A loop glycine, with no side chain to cover its backbone, sits between two acidic residues at this site on the thiamine biosynthesis protein ThiS from Desulfovibrionaceae. The binder is an antibody Fv. All complexes described here are computed models, and all outcomes are predictions rather than measurements.

Target sequence: MVIVHLEPDGKTIEIPNVRSVLAVLNRLKLRSTMALVARDGELLTADRKLSNGDTLLVRKVTSAG

Starting Fv: VH: QVQLVQSGAEVKKPGSSVKVSCKASGGSLSYQFISWVRQAPGQGLEWMGWILSKYGVPNYAQKFQGRVIITADESSNTAYMELNSLKSEDTAVYYCAKITPLKDKDDSGRYTSALYIWGQGTMVTVSS VL: DIVLTQTPLSLPVSLGDQASISCRSSQSLVYSNGNRSLHWYLQKPGQSPKLLIYKVSNRASGVPDRFSGSGSGTDFTLKISRVEAEDLGVYFCSQEVIPYRYTFGAGTKLELK

A model of the two together, with the target as the first chain:
């Protein structure tokens, strides 16, 4: 279970059975270029592993389209 | 060790604006979360917002939404907080603080972060 | 916003006393993962706040073991087993249920009788 706080939406979402930042982004239907992901004040790249109980900030960003 | 050094005290008239700077030394602000917190004389602490310095998109506390502008300039390694339409109740010490990963794990074996590194504070006095 | 109510607002003590400070939250601070984002800061006169306790009961680096935190749900307590002169100042509880977004209690001034 990973807890995601989604910005700017202001939602808190619990996502089961995910083990990487990429898996979280896929569940949220976000490409890695469309969001910043942070854990414990550190920005994470999509390949980073996650543990059960992790809490993430996911900030959607507007990319040049 | 990162240190945060803030600009000097300011005296302002009601209706004006103030912009407080927060310069980092001993480390880069790039990819860092800088928060702003204020404290009116003899009062408690109020969180105002944060910025992720690289991307320029801040998050504000609802109380300050529409009056506060938080920015960062990577080239000068400096974050800024601008507060508009000043009133006497905005008289306070304004702190910048860095959200910092803590070195020790908590009781559940997890790492965490906190407002661990603080600037020295900037007194802003709003009076007629 | 989550409101934190501290009691007492002023706590007169003698050196060597035990001190106890309460923080009550308007909402539960516990997530399904057991995370409890309630923190304590000490602000000495003329200084910036310093982190004292994080996540209810974990002492920050360099904090003496005479400081302890406890609590659950909405009720939290900071205790000092034997007050020393360097412990005087204002204590704030703080919550961070939503990452990097904070509210603070009004503070408790620990002062000599």

Numbering is sequential along each chain. Binder residues are marked VH or VL, and unmarked residues belong to the target. Initially, VH Phe33 and VL Tyr100 both lie against that glycine, Gly41, and the strand residue Leu57. The baseline is the best design so far, beginning with this Fv.

The mutant combining VL Asn33 to Tyr and VL Tyr100 to Thr is expected to bind far less avidly than the baseline. VL Asn33, in CDR-L1, rests on Ile3 and hydrogen-bonds to Thr55 and the Gly53 backbone, while VL Tyr100, in CDR-L3, bonds to the backbone of Asp40 and Gly41. The mutant cannot be placed reliably, perhaps because both polar anchors are disturbed.

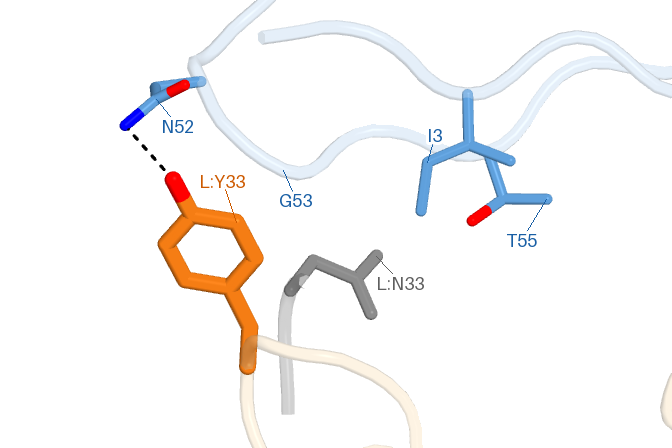
VL Asn33 to Tyr near Ile3, Gly53 and Thr55, with the old side chain gray, the new one orange and target residues blue. Each close-up shows one of several predicted models, with close polar atoms joined by dashes; the text follows the consensus of the predictions, so the two can differ.

For predicted binding, VH Phe33 to Ile with VL Tyr31 to Phe is very harmful. The VH ring, in CDR-H1, covers Ala38, Gly41 and Leu57, and the VL ring meets Ile3. No dependable complex emerges. Branched isoleucine may cover this patch less well than a flat ring, although the lost VL hydroxyl could also matter.

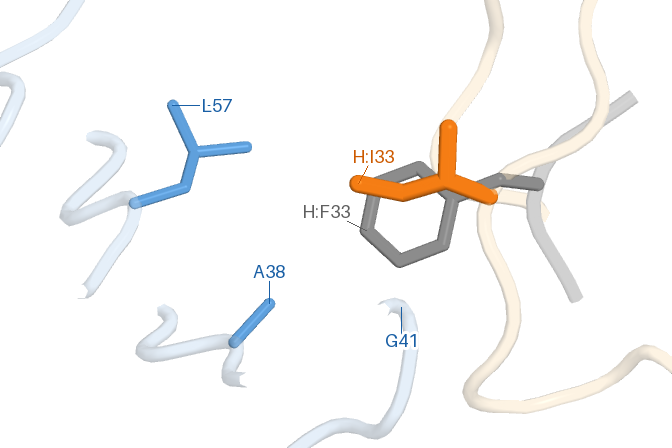
VH Phe33 to Ile beside Ala38, Gly41 and Leu57.

In silico, affinity with VH Val57 to Ala, VH Ile99 to Leu and VH Ser108 to Pro declines relative to the baseline. VH Val57, in CDR-H2, packs against Arg59, which alanine only grazes. In CDR-H3, leucine loses a faint contact with Gly41, and neither residue at VH 108 engages the target. New salt bridges, from VH Arg110 to Asp54 and VL Arg101 to Glu7, apparently do not compensate.

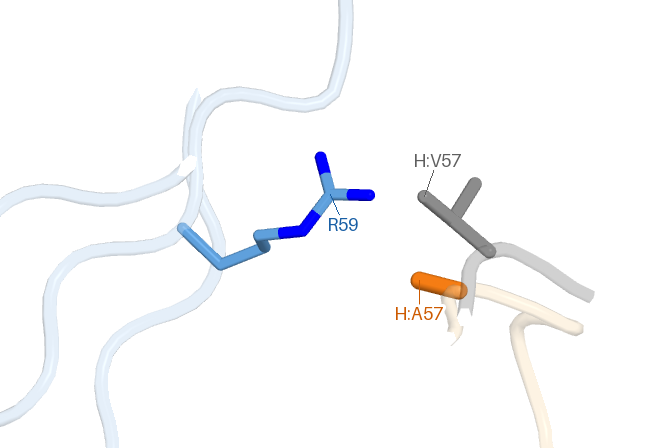
VH Val57 to Ala beside Arg59.

The mutant pairing VL Ile98 to Leu with VL Tyr100 to Arg is predicted to bind much less avidly than the baseline. VL Ile98 originally leans on His5, but the variant's orientation is uncertain. Flexible, charged arginine may be unable to reproduce the tyrosine's ring packing and backbone hydrogen bonds, even beside an acidic loop.

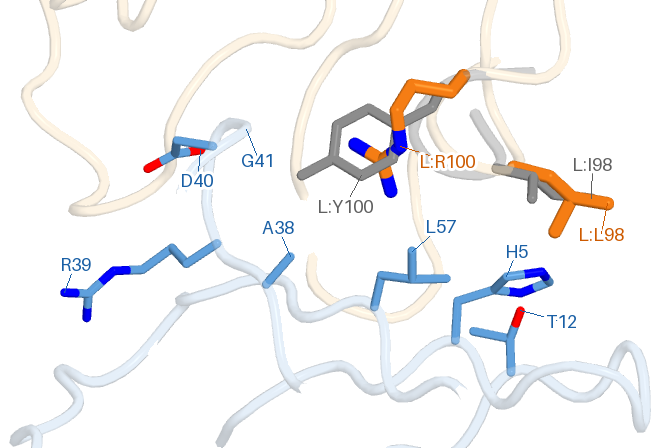
VL Tyr100 to Arg and VL Ile98 to Leu, overlaid on the baseline pose near His5, Asp40, Gly41 and Leu57.

For modeled binding, the combination of VH Lys105 to Tyr, VH Arg110 to Glu and VH Thr112 to Tyr is severely detrimental. These CDR-H3 residues are peripheral: the lysine has no stable contact, the arginine brushes Asn52 and Gly53, and the threonine brushes Asp40. Such light contacts do not explain why no convincing complex forms, though glutamate might be repelled by nearby Asp54.

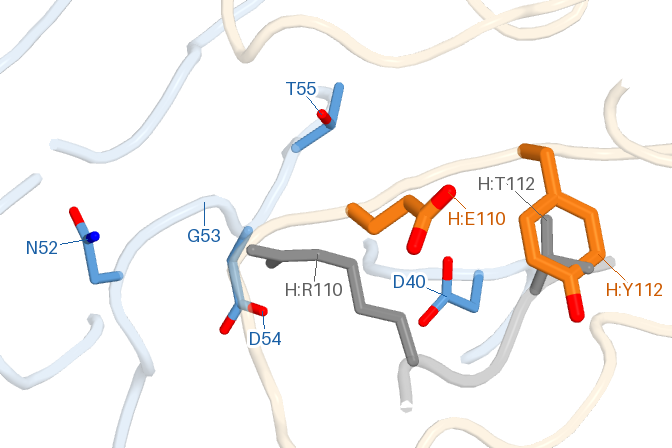
VH Arg110 to Glu and VH Thr112 to Tyr, overlaid on the baseline pose near Asp40, Asn52, Gly53 and Asp54.

Computed affinity with VH Phe33 to Glu and VH Tyr55 to Met falls far below the baseline. Two rings leave nonpolar surfaces, the first at Ala38 and Leu57, the second at Leu36 and Leu43. The new contacts cannot be assigned, but burying a carboxylate on the first patch would probably be costly.

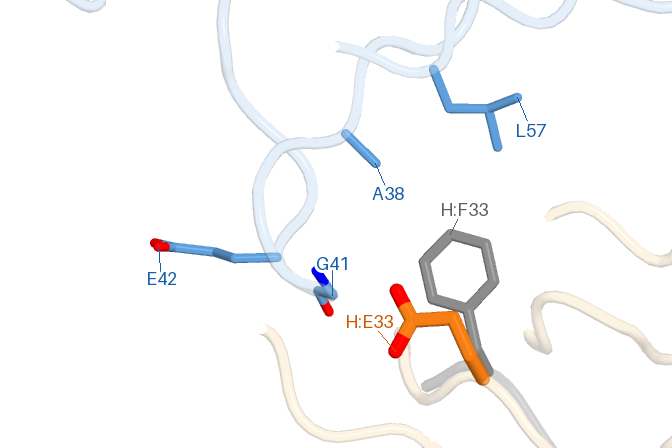
VH Phe33 to Glu, overlaid on the baseline pose near Ala38, Gly41, Glu42 and Leu57.

The mutant with VH Pro58 to Thr and VL Ile98 to Val is expected to bind more avidly than the baseline. Where the CDR-H2 proline only skims Arg59, threonine hydrogen-bonds to it through the binder's backbone. The smaller valine keeps the packing against His5. This trial does not separate their contributions, and both mutations enter the baseline.

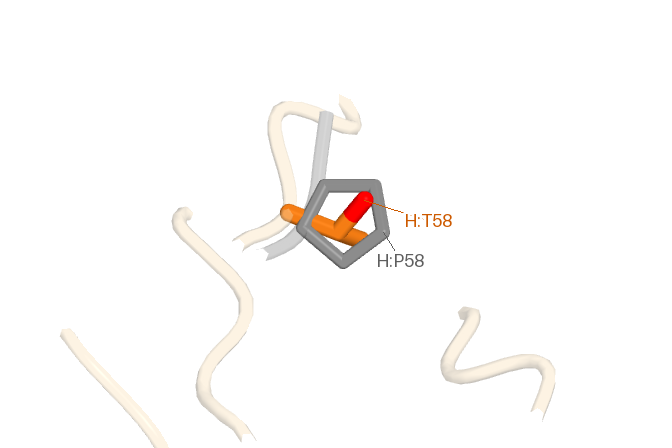
VH Pro58 to Thr, with no target residue close enough to be drawn.

For predicted binding, VH Val57 to Ala with VH Ile99 to Leu is harmful. Packing against Arg59 gives way to glancing contacts with Leu36 and Arg59, and leucine again loses touch with Gly41. This resembles the earlier trial containing both mutations and suggests that looser contact with Arg59 has a cost.

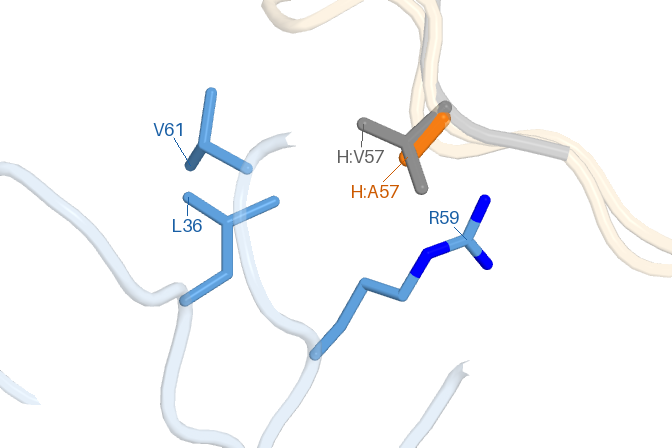
VH Val57 to Ala near Leu36, Arg59 and Val61.

In silico, affinity with VH Tyr31 to Lys, VH Phe33 to Met and VH Asn59 to Arg drops sharply. Lysine and methionine form backbone-to-backbone hydrogen bonds with Leu43 and Gly41, respectively, and arginine replaces a hydrogen bond to Glu7 with a salt bridge. However, the CDR-H1 rings no longer cover Leu43, Ala38 and Leu57, and VL Asn33 loses its packing against Gly53. The added polar contacts seem a poor exchange for that surface fit.

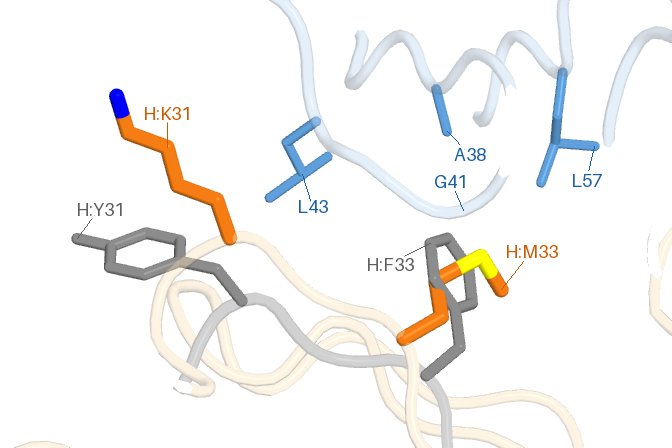
VH Phe33 to Met and VH Tyr31 to Lys near Ala38, Gly41, Leu43 and Leu57.

The mutant carrying VH Thr58 to Pro and VH Pro101 to Ser is predicted to bind far less avidly than the baseline. The restored proline keeps the backbone bond to Arg59, so that bond does not require threonine. Serine gives up a marginal CDR-H3 contact with Asp40. Elsewhere, VH Leu52 gains packing against Leu36 and VL Lys55 gains a salt bridge to Asp40, but VH Tyr55 leaves Leu43 and VL Tyr100 loses its bond to the Asp40 backbone. These indirect losses may explain the decline.

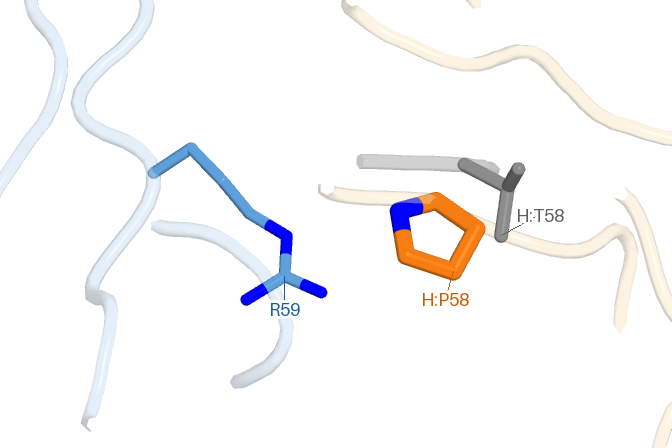
VH Thr58 to Pro beside Arg59.

For modeled binding, the set of VH Thr112 to Val, VH Ser113 to Asp and VL Tyr100 to Trp is highly damaging. In the baseline, VH Ser113 sits against Asp40, which VH Thr112 just reaches. Without a trustworthy model of the variant, the causes are conjectural: aspartate would face a like charge, and tryptophan is bulkier than tyrosine and lacks its hydroxyl.

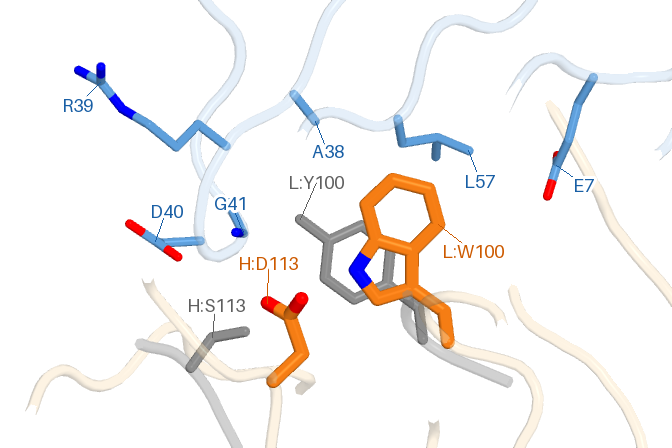
VL Tyr100 to Trp and VH Ser113 to Asp, overlaid on the baseline pose near Asp40, Gly41 and Leu57.

Computed affinity with VH Tyr111 to Thr, VH Ser113 to Gly and VL Asn33 to Lys declines steeply. No clear binding mode is found. The VH mutations strip away side-chain atoms beside Asp40, while lysine may be too long for the space where asparagine meets Ile3 and bonds to the Gly53 backbone.

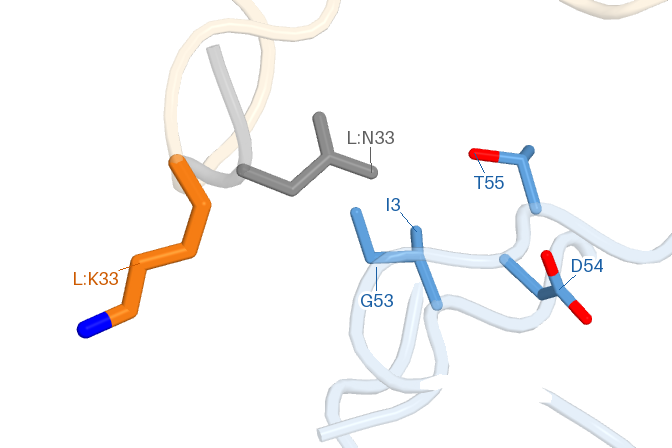
VL Asn33 to Lys near Ile3, Gly53, Asp54 and Thr55.

The mutant combining VH Thr58 to Pro, VH Arg110 to Glu and VL Val97 to Leu is expected to bind much more weakly than the baseline. Beforehand, VH Thr58 bonds to Arg59 and VH Arg110 to the Asn52 backbone, whereas VL Val97 makes no lasting contact. The variant's placement is unresolved. Both VH mutations appeared in earlier unfavorable combinations, but neither is tested alone.

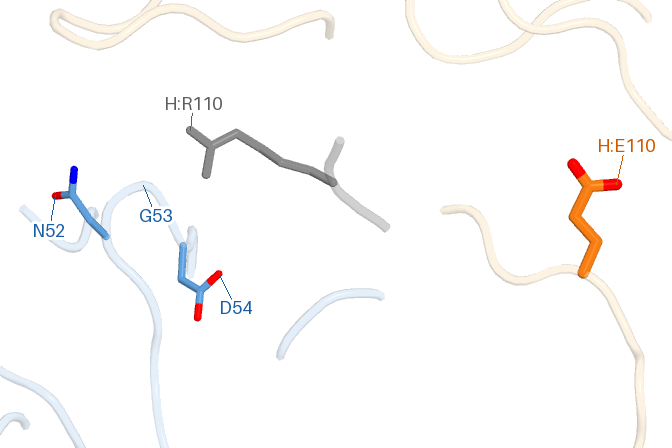
VH Arg110 to Glu, overlaid on the baseline pose near Asn52, Gly53 and Asp54.

For predicted binding, the combination of VH Ile99 to Leu, VH Pro101 to Ser and VH Ser113 to Ala is beneficial. VH Ser101 now hydrogen-bonds to the Asp40 backbone, alanine preserves the packing against Asp40, and leucine stays at the fringe of Gly41. VH Val57 also gains contact with Leu36. The new bond plausibly helps, but the same serine made none in an earlier trial, so its value seems to depend on context. All three mutations join the baseline.

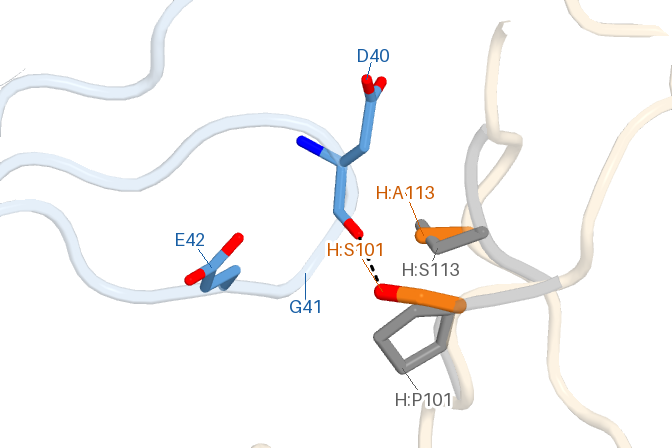
VH Ser113 to Ala and VH Pro101 to Ser beside Asp40, Gly41 and Glu42.

In silico, affinity with VH Val57 to Ala and VL Leu29 to His is about on par with the baseline. Alanine loses Leu36 but this time stays packed against Arg59, which may be why it is tolerated. Neither residue at VL 29 engages the target. VL Tyr100 gains contact with Ala38 as VH Tyr55 loses Ala64, and the baseline is retained.

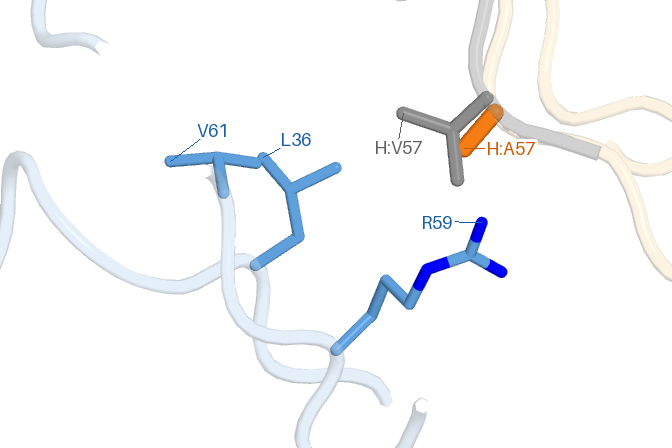
VH Val57 to Ala alongside Leu36, Arg59 and Val61.

The best design overall carries VH Pro58 to Thr, VH Ile99 to Leu, VH Pro101 to Ser, VH Ser113 to Ala and VL Ile98 to Val. Its interface is modeled with confidence, and it is predicted to bind far better than the starting Fv.

Final Fv: VH: QVQLVQSGAEVKKPGSSVKVSCKASGGSLSYQFISWVRQAPGQGLEWMGWILSKYGVTNYAQKFQGRVIITADESSNTAYMELNSLKSEDTAVYYCAKLTSLKDKDDSGRYTAALYIWGQGTMVTVSS VL: DIVLTQTPLSLPVSLGDQASISCRSSQSLVYSNGNRSLHWYLQKPGQSPKLLIYKVSNRASGVPDRFSGSGSGTDFTLKISRVEAEDLGVYFCSQEVVPYRYTFGAGTKLELK

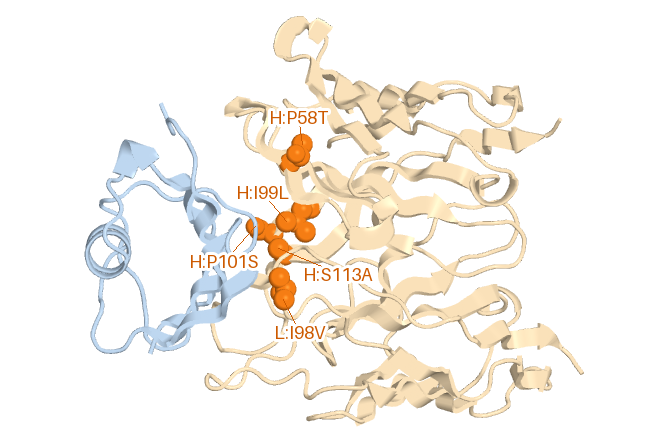
The final complex, with the target pale blue, the binder pale orange and side chains that differ from the start as orange spheres.

The predictions favor aromatic coverage of the target's nonpolar surface: VH Phe33, VH Trp50 and VL Tyr100 around Leu57, and VH Tyr31 and VH Tyr55 on Leu43. They also favor neutral hydrogen-bonding groups at the loop backbones, with VL Tyr100 at Asp40 and Gly41, VH Ser101 at Asp40, and VL Asn33 at Gly53. Modest side chains suit the margins, including alanine at VH 113, threonine at VH 58, valine at VL 98, and a residue at VH 57 that stays against Arg59. Because every trial combines mutations, these preferences are inferences. The models disfavor combinations that replace VH Phe33 or VL Tyr100, enlarge VL Asn33, or put acidic residues at VH 110 or VH 113, and extra salt bridges do not appear to make up for lost packing.